The target was a DUF4440 domain-containing protein from Corallococcus.

Target sequence: MASVDTDRQQLTALLEQYRRGFESLDVARLQALWDREYPQLLYVPQERARPIRGWVGISQYYDALRTHLERGSRMSLEDMALDVMGEVAFAFFTYHFEGERVDGAGTFTNDGRVSFVFHRKAGEWRAIHYHESAPGSR

Starting nanobody, numbered sequentially along the chain: QVQLVESGGGLVQAGGSLRLSCAASGSNIANGKMGWYRQAPGKQRELVAAIDGREKTQYADSVKGRFTLSRDNAKNTVYLQMNSLKPEDTAVYYCNVELKFLYWGQGTQVTVSS

A model of the two together, with the target as the first chain:
Amino acid sequence: MASVDTDRQQLTALLEQYRRGFESLDVARLQALWDREYPQLLYVPQERARPIRGWVGISQYYDALRTHLERGSRMSLEDMALDVMGEVAFAFFTYHFEGERVDGAGTFTNDGRVSFVFHRKAGEWRAIHYHESAPGSR
Amino acid sequence: QVQLVESGGGLVQAGGSLRLSCAASGSNIANGKMGWYRQAPGKQRELVAAIDGREKTQYADSVKGRFTLSRDNAKNTVYLQMNSLKPEDTAVYYCNVELKFLYWGQGTQVTVSS
Repeated sequence: MASVDTDRQQLTALLEQYRRGFESLDVARLQALWDREYPQLLYVPQERARPIRGWVGISQYYDALRTHLERGSRMSLEDMALDVMGEVAFAFFTYHFEGERVDGAGTFTNDGRVSFVFHRKAGEWRAIHYHESAPGSR
Repeated sequence: QVQLVESGGGLVQAGGSLRLSCAASGSNIANGKMGWYRQAPGKQRELVAAIDGREKTQYADSVKGRFTLSRDNAKNTVYLQMNSLKPEDTAVYYCNVELKFLYWGQGTQVTVSS
């Protein structure tokens, strides 16, 4: 009971780090979520036709956010489900993001549905897999 | 990576027609907001035609009735049919799409001779 509660607290803190990283467009905070040494890293953003594999690709994806966005202003997570399965954890949530496009191109907003997988390594939880899809019609 | 490539530009006599294409790769345009813009020398880039994610179309007043925007999701391509062309339609034509982020093509030249 206490070990699972501790794991849930740590994972909730990682999800808050994710939320804040987008809200403030803090690329380093987003990059710090990941186990850079994990050989099968996978990142599937909703706007790409193919998955991004490996740390270099994920790091570059986060760096490239600054080529589209001047700043973030709001990032909210909802519909949270968190499941801890020993040394692996799975989170699901939906998000709403607000920010500003580069070059004065106006307000940017985006919604997504996320599956996020973490593993425990040396007593710490780190991301190893991220999959997002666009929401259905609204 | 997402790329857009325009084609179909060229030189045409006034009153003629051209069909521009914008082929997308790296993403699926079916749910995106997309549009055609043009920029003549010494002028600002202006909207020509757009379709939003709800399939609502919009046209600049100067092209209404002459230009028709369409989307072929199977080919991941959008088209701009330009009829009754006038010299003032001369410009570089750009497509864009917004899926999550905004992407632009490199443009295709349309020249309408009088």

None of these binders was made or tested, so every structure and binding effect described here is a prediction.

## Candidate 1: G26->Y

Relative to the starting nanobody, the first baseline, G26->Y was predicted to disfavor complex formation. In the binder's CDR1 loop, G26 had made a backbone-to-backbone hydrogen bond with target A49. The tyrosine variant could not be placed reliably on the target, so its contacts were unknown. Glycine may have allowed a close approach or backbone shape that a bulky ring could not, and it was retained.

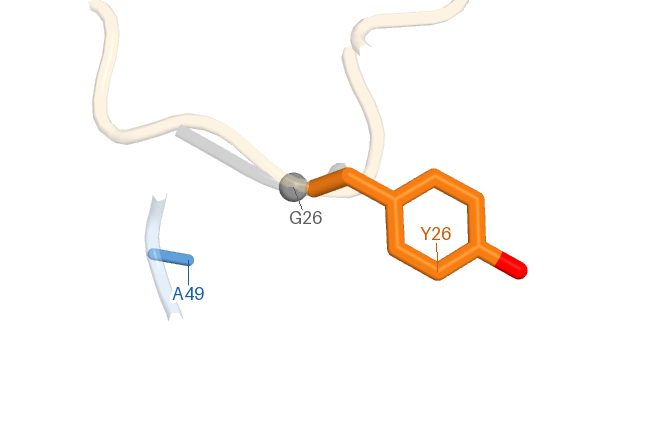
G26->Y beside target A49, with the old side chain in gray, the new one in orange and the target in blue. Dashes in these pictures mark polar contacts in a single prediction; only those that persist from model to model count as bonds in the text.

## Candidate 2: L99->I

L99->I was flagged as probably binding more tightly than the baseline. The leucine, in CDR3, had only grazed target E47, whereas isoleucine rested against it. The two side chains are equal in size, but isoleucine branches nearer the backbone, which may have suited this target loop better. The mutation entered the baseline.

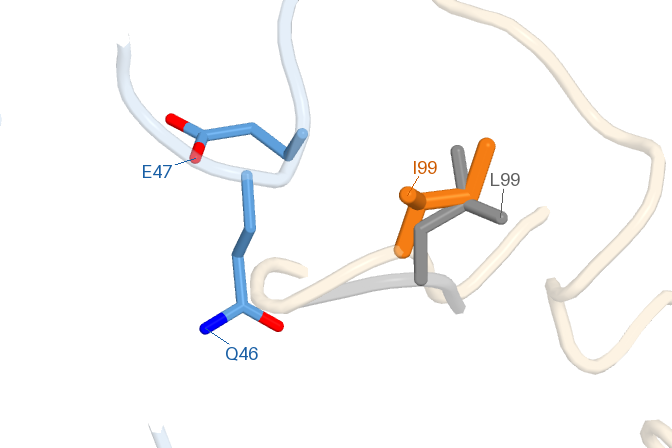
L99->I with target Q46 and E47.

## Candidate 3: L102->P

Once L102->P was introduced, the modelled interaction strengthened. This CDR3 leucine had scarcely reached target H68, but proline nestled against target H68, L69, R101 and F108. Binder framework residue Y37 also gained packing and a hydrogen bond with target R101.

There were apparent costs: binder K33 approached the like charge of target R101, and binder K100 lost its salt bridge to target E47, hydrogen bond to Y61 and packing with N110. Proline restricts the backbone and may have favored a loop shape worth that trade. It was carried forward.

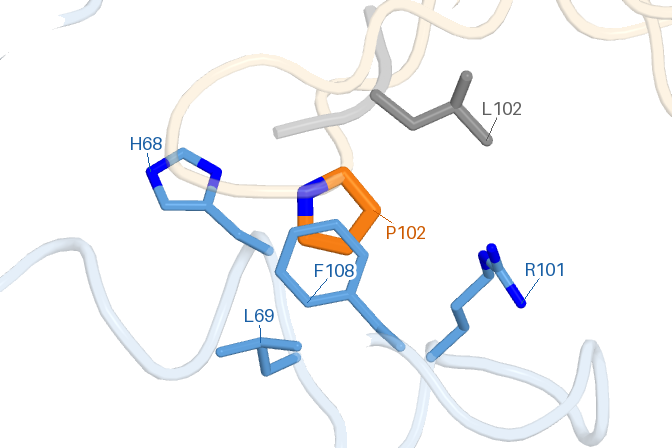
L102->P with target H68, L69, R101 and F108.

## Candidate 4: S27->A + Y103->F

For S27->A + Y103->F, the computed verdict was that binding held steady. Each mutation removed a hydroxyl group, and with it a hydrogen bond to target E47. Binder A27 only brushed target E47 and A49, while F103 preserved the ring's packing with E47 and H68. Nearby, binder K100 regained its hydrogen bond to target Y61, and F101 traded contact with Y61 for E47. The lost bonds were perhaps minor, or offset by these shifts. Neither mutation was kept.

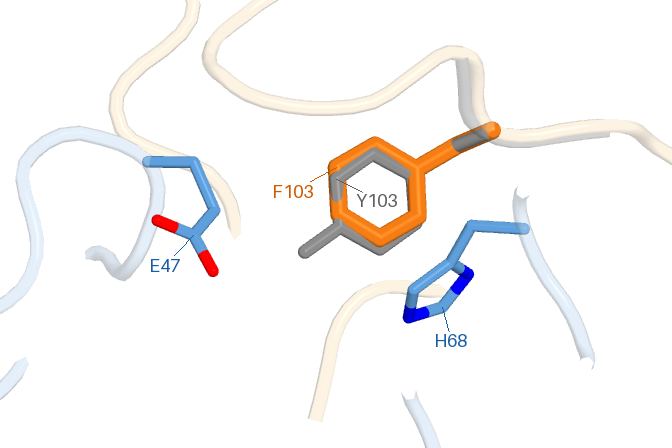
Y103->F with target E47 and H68.

## Candidate 5: F101->R

There was reason to expect that F101->R made binding much weaker. Binder F101, in CDR3, had sat among target F22, Y61, L65, H68 and L69, a largely aromatic and aliphatic cluster. No dependable bound structure emerged for the arginine variant. A plausible explanation was the cost of burying a charge in mostly nonpolar surroundings. The baseline kept phenylalanine.

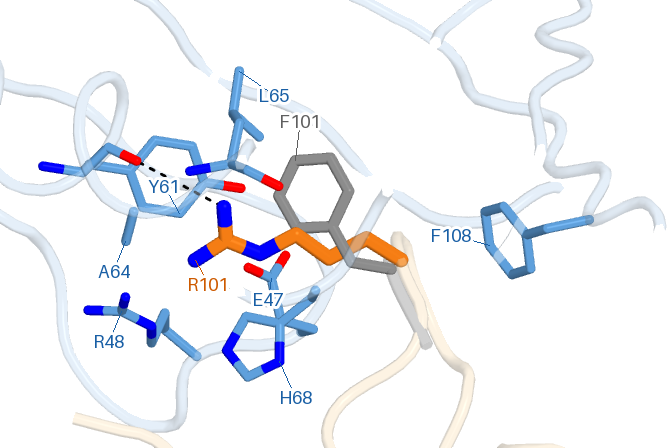
F101->R with target E47, R48, Y61, A64, L65, H68 and F108.

## Candidate 6: F101->W

Relative to the baseline, F101->W seemed to leave predicted complex formation unaffected. Tryptophan kept the contacts with target F22, L65, H68 and L69, reached F97, and replaced packing against Y61 with a hydrogen bond. Binder K100 also gained a hydrogen bond to target Y95. The cluster apparently had room for a larger aromatic ring, but the added contacts brought no clear benefit, and the baseline stood.

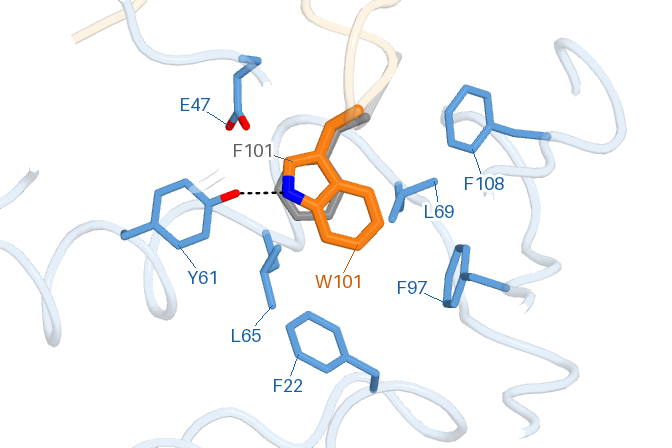
F101->W with target F22, E47, Y61, L65, L69, F97 and F108.

## Candidate 7: S27->F + P102->M

S27->F + P102->M was flagged as probably binding far more loosely than the baseline. Binder F27 lacked serine's hydrogen bond to the target E47 backbone and only skimmed E47, R48 and A49. Binder M102 kept contact with target R101 but lost H68, L69 and F108, and binder Y37 let go of R101.

New contacts from binder V2 to target R48, and from binder N28 to the backbone of target Q46 and E47, evidently did not compensate. The loss could not be assigned to either mutation alone, and both were discarded.

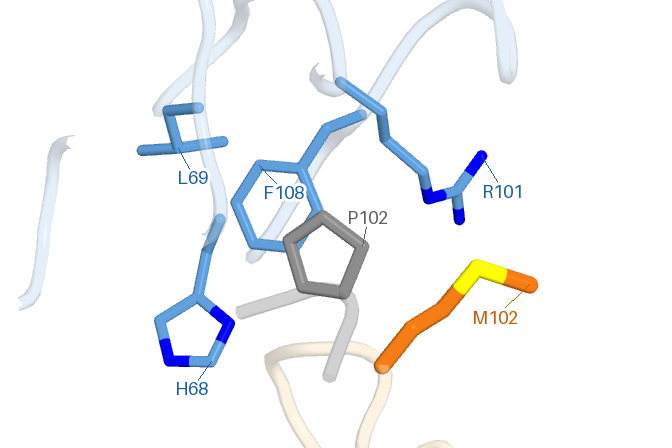
P102->M with target H68, L69, R101 and F108.

## Candidate 8: P102->V

Once P102->V was introduced, the modelled interaction weakened sharply. Valine made only glancing contact with target H68 and R101 and no longer reached L69 or F108. Binder Y37 lost its hold on target R101, while binder K100 recovered its original contacts with target E47, Y61 and N110. This reversed the rearrangement seen when proline arrived, suggesting that proline's ring mattered in a way another small nonpolar side chain could not copy. Proline stayed.

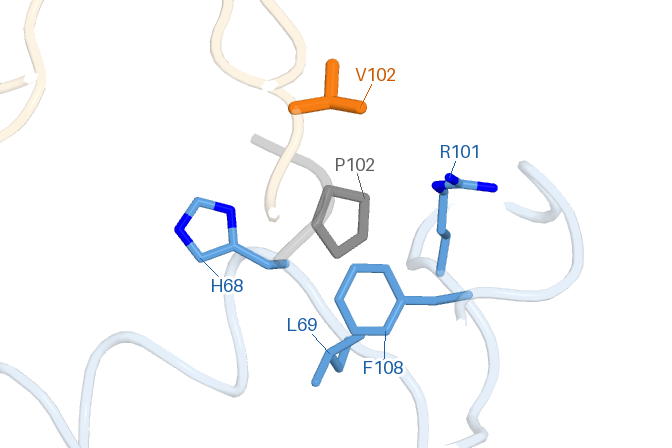
P102->V with target H68, L69, R101 and F108.

## Candidate 9: Y103->H

The computed verdict on Y103->H was essentially unchanged binding. This CDR3 tyrosine had hydrogen-bonded to target E47 and leaned against E47 and H68, whereas the smaller histidine touched both only lightly. Meanwhile, binder V2 gained contact with target E47, and binder K100 a hydrogen bond to target Y95. Either tyrosine contributed little or these gains covered its loss. The mutation was not adopted.

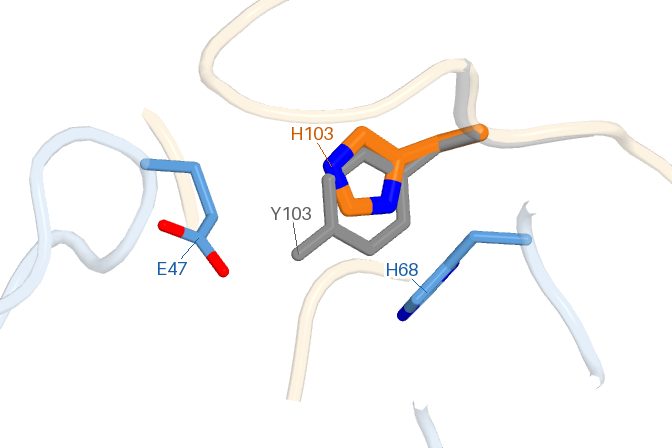
Y103->H with target E47 and H68.

## Candidate 10: S27->A

There was reason to expect that S27->A alone made binding neither stronger nor weaker. Alanine gave up the CDR1 hydrogen bond to the target E47 backbone and left only faint contacts with E47, R48 and A49. No compensating contact appeared elsewhere, so the bond was probably worth little, as is common where water can substitute. Serine remained.

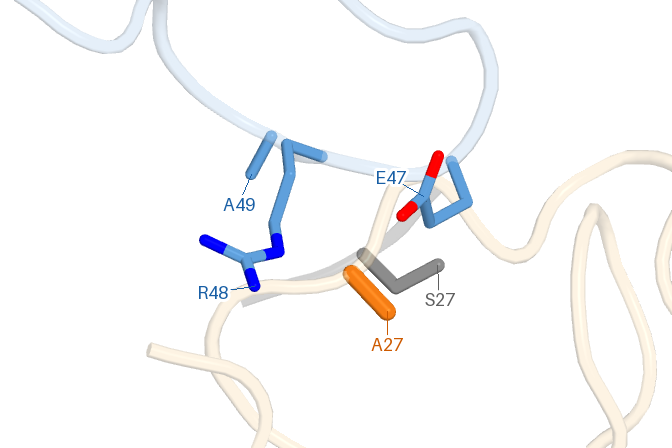
S27->A with target E47, R48 and A49.

## Candidate 11: K100->R + F101->W

Relative to the baseline, K100->R + F101->W was predicted to favor complex formation. Like lysine, binder R100 lay against target Q46 and E47 and formed a salt bridge with E132. It no longer packed against E132, but added packing with Y95 and hydrogen bonds to Y95 and N110. Binder W101 again reached target F97 and hydrogen-bonded to Y61.

Since tryptophan alone had been neutral, the gain probably came from arginine or from the pairing. Arginine's flat guanidinium group can donate hydrogen bonds in several directions, which may have suited this polar patch. Both mutations entered the baseline.

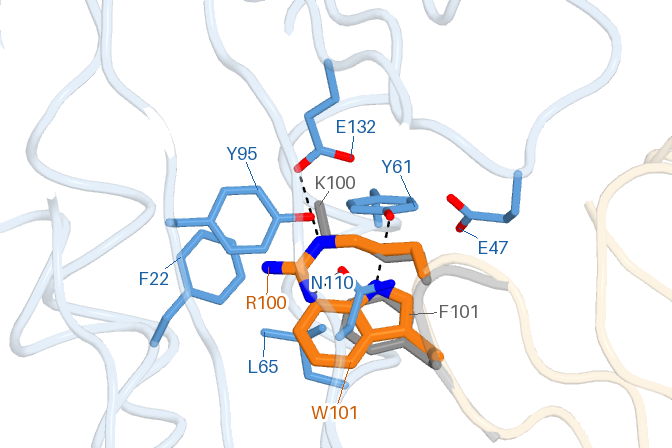
K100->R + F101->W with target F22, E47, Y61, L65, Y95, N110 and E132.

## Candidate 12: E98->D

E98->D was flagged as probably binding more loosely than the baseline. Both acids at this CDR3 position formed a salt bridge with target R101 and lay against F108. Binder K33 was also no longer near the like charge of R101, so the contacts did not explain the loss. The shorter aspartate may have reached its partners with poorer geometry. Glutamate was retained.

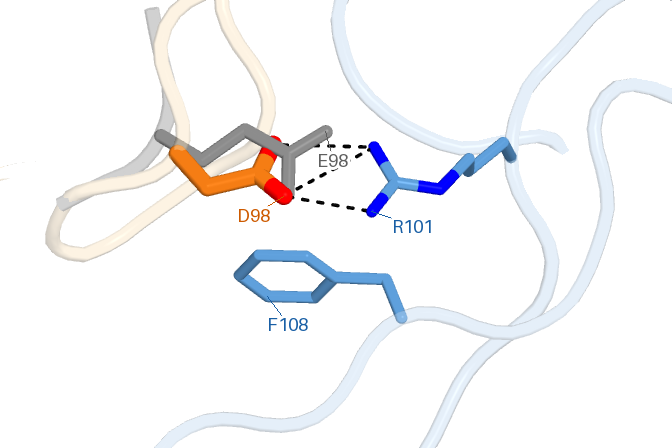
E98->D with target R101 and F108.

## Candidate 13: A30->S

Once A30->S was introduced, the modelled interaction persisted much as before. Neither alanine nor serine at this CDR1 position made a consistent contact with the target, so the added hydroxyl presumably had nothing to engage. The baseline was unchanged.

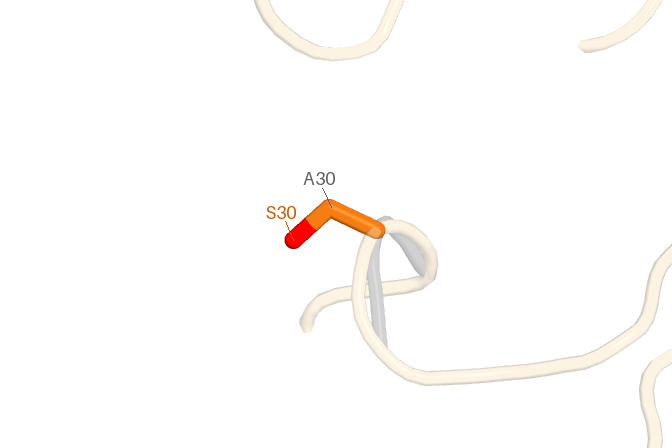
A30->S, with no target residue close enough to be drawn.

## Candidate 14: I99->V

For I99->V, the computed verdict was steady binding. Valine preserved isoleucine's packing against target Q46 and E47 and its backbone hydrogen bond to target N110. Both residues branch at the beta carbon, unlike the original leucine, so that shape may have mattered more than length. Isoleucine stayed in the baseline.

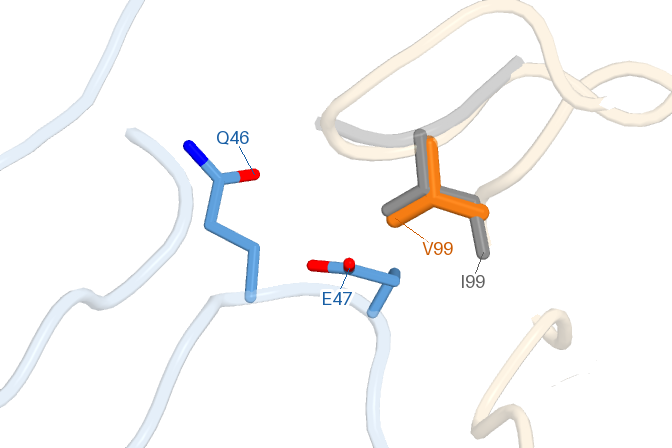
I99->V with target Q46 and E47.

## Candidate 15: R100->H

R100->H was expected to make binding neither stronger nor weaker. Histidine lost the salt bridge to target E132 but stayed against Q46 and E47 and hydrogen-bonded to E47, Y61, Y95 and E132. The backbone hydrogen bond to target N110 passed from binder I99 to H100, and binder W101 gained contact with target F108. A rich hydrogen-bond network could apparently stand in for the charge pair. Arginine was kept.

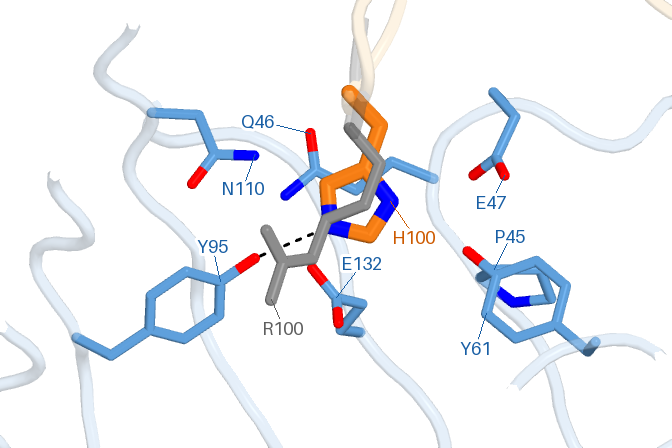
R100->H with target P45, Q46, E47, Y61, Y95, N110 and E132.

## Candidate 16: P102->R

Relative to the baseline, P102->R was predicted to disfavor complex formation strongly. Arginine lost proline's contacts with target H68, L69 and F108 and lay against target R101, bringing positive charges together. Binder Y37 lost its hydrogen bond to R101 and its packing with target A105. New contacts from binder R100 to target E47, Y61 and F108 did not make up the difference.

Repulsion may have contributed, but uncharged valine had also fared badly, so losing proline's shape was the likelier common cause. The mutation was discarded.

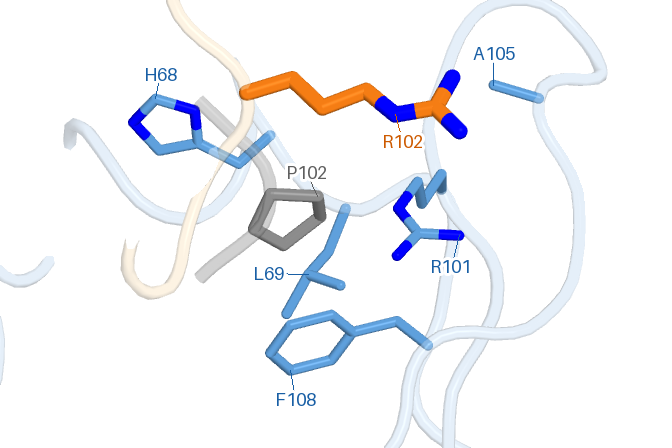
P102->R with target H68, L69, R101, A105 and F108.

## Candidate 17: N28->H

N28->H was flagged as probably indistinguishable from the baseline in binding. This CDR1 asparagine had only grazed target E47, and histidine made an equally light contact with target A49. The position appeared peripheral with either residue, and asparagine remained.

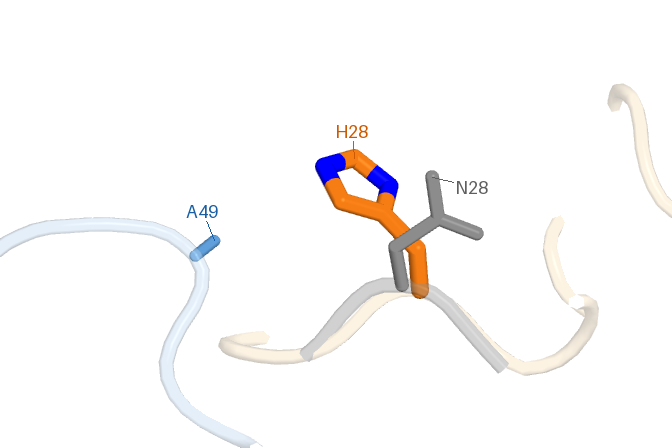
N28->H with target A49.

## The final design and what the target favored

The best design was candidate 11, which carried L99->I + K100->R + F101->W + L102->P. It was predicted to bind far better than the starting nanobody, with a confidently modelled interface.

Final sequence: QVQLVESGGGLVQAGGSLRLSCAASGSNIANGKMGWYRQAPGKQRELVAAIDGREKTQYADSVKGRFTLSRDNAKNTVYLQMNSLKPEDTAVYYCNVEIRWPYWGQGTQVTVSS

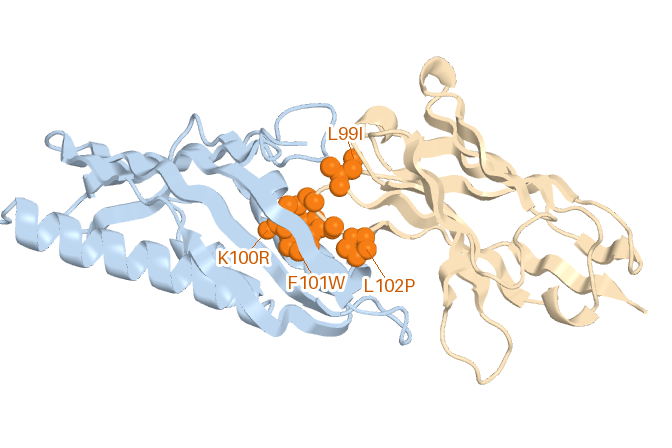
The final complex, with the target in pale blue, the binder in pale orange and the side chains that differ from the start as orange spheres.

The predictions favored an interface built around binder positions 98 to 102 in CDR3. Position 98 did better with glutamate than aspartate opposite target R101. Position 99 suited a beta-branched residue, isoleucine or valine, against target Q46 and E47. Position 100 suited a versatile hydrogen-bonding side chain, arginine or histidine, facing target Y95, N110 and E132. Position 101 called for an aromatic ring, phenylalanine or tryptophan, among target F22, Y61, L65, H68 and L69. At position 102, proline outperformed every alternative tried, fitting against target H68, L69, R101 and F108.

The binder's framework supported this core in the model, although it was never mutated. Its Y37, Q39, Q44, R45 and W104 met the target loop from R101 to A105, with a salt bridge between binder R45 and target D103. Binder positions 27, 28, 30 and 103 tolerated modest changes without benefit.

The predictions argued against replacing binder P102, putting arginine into the nonpolar site at 101, shortening the acid at 98, or exchanging G26 for a bulky residue such as tyrosine.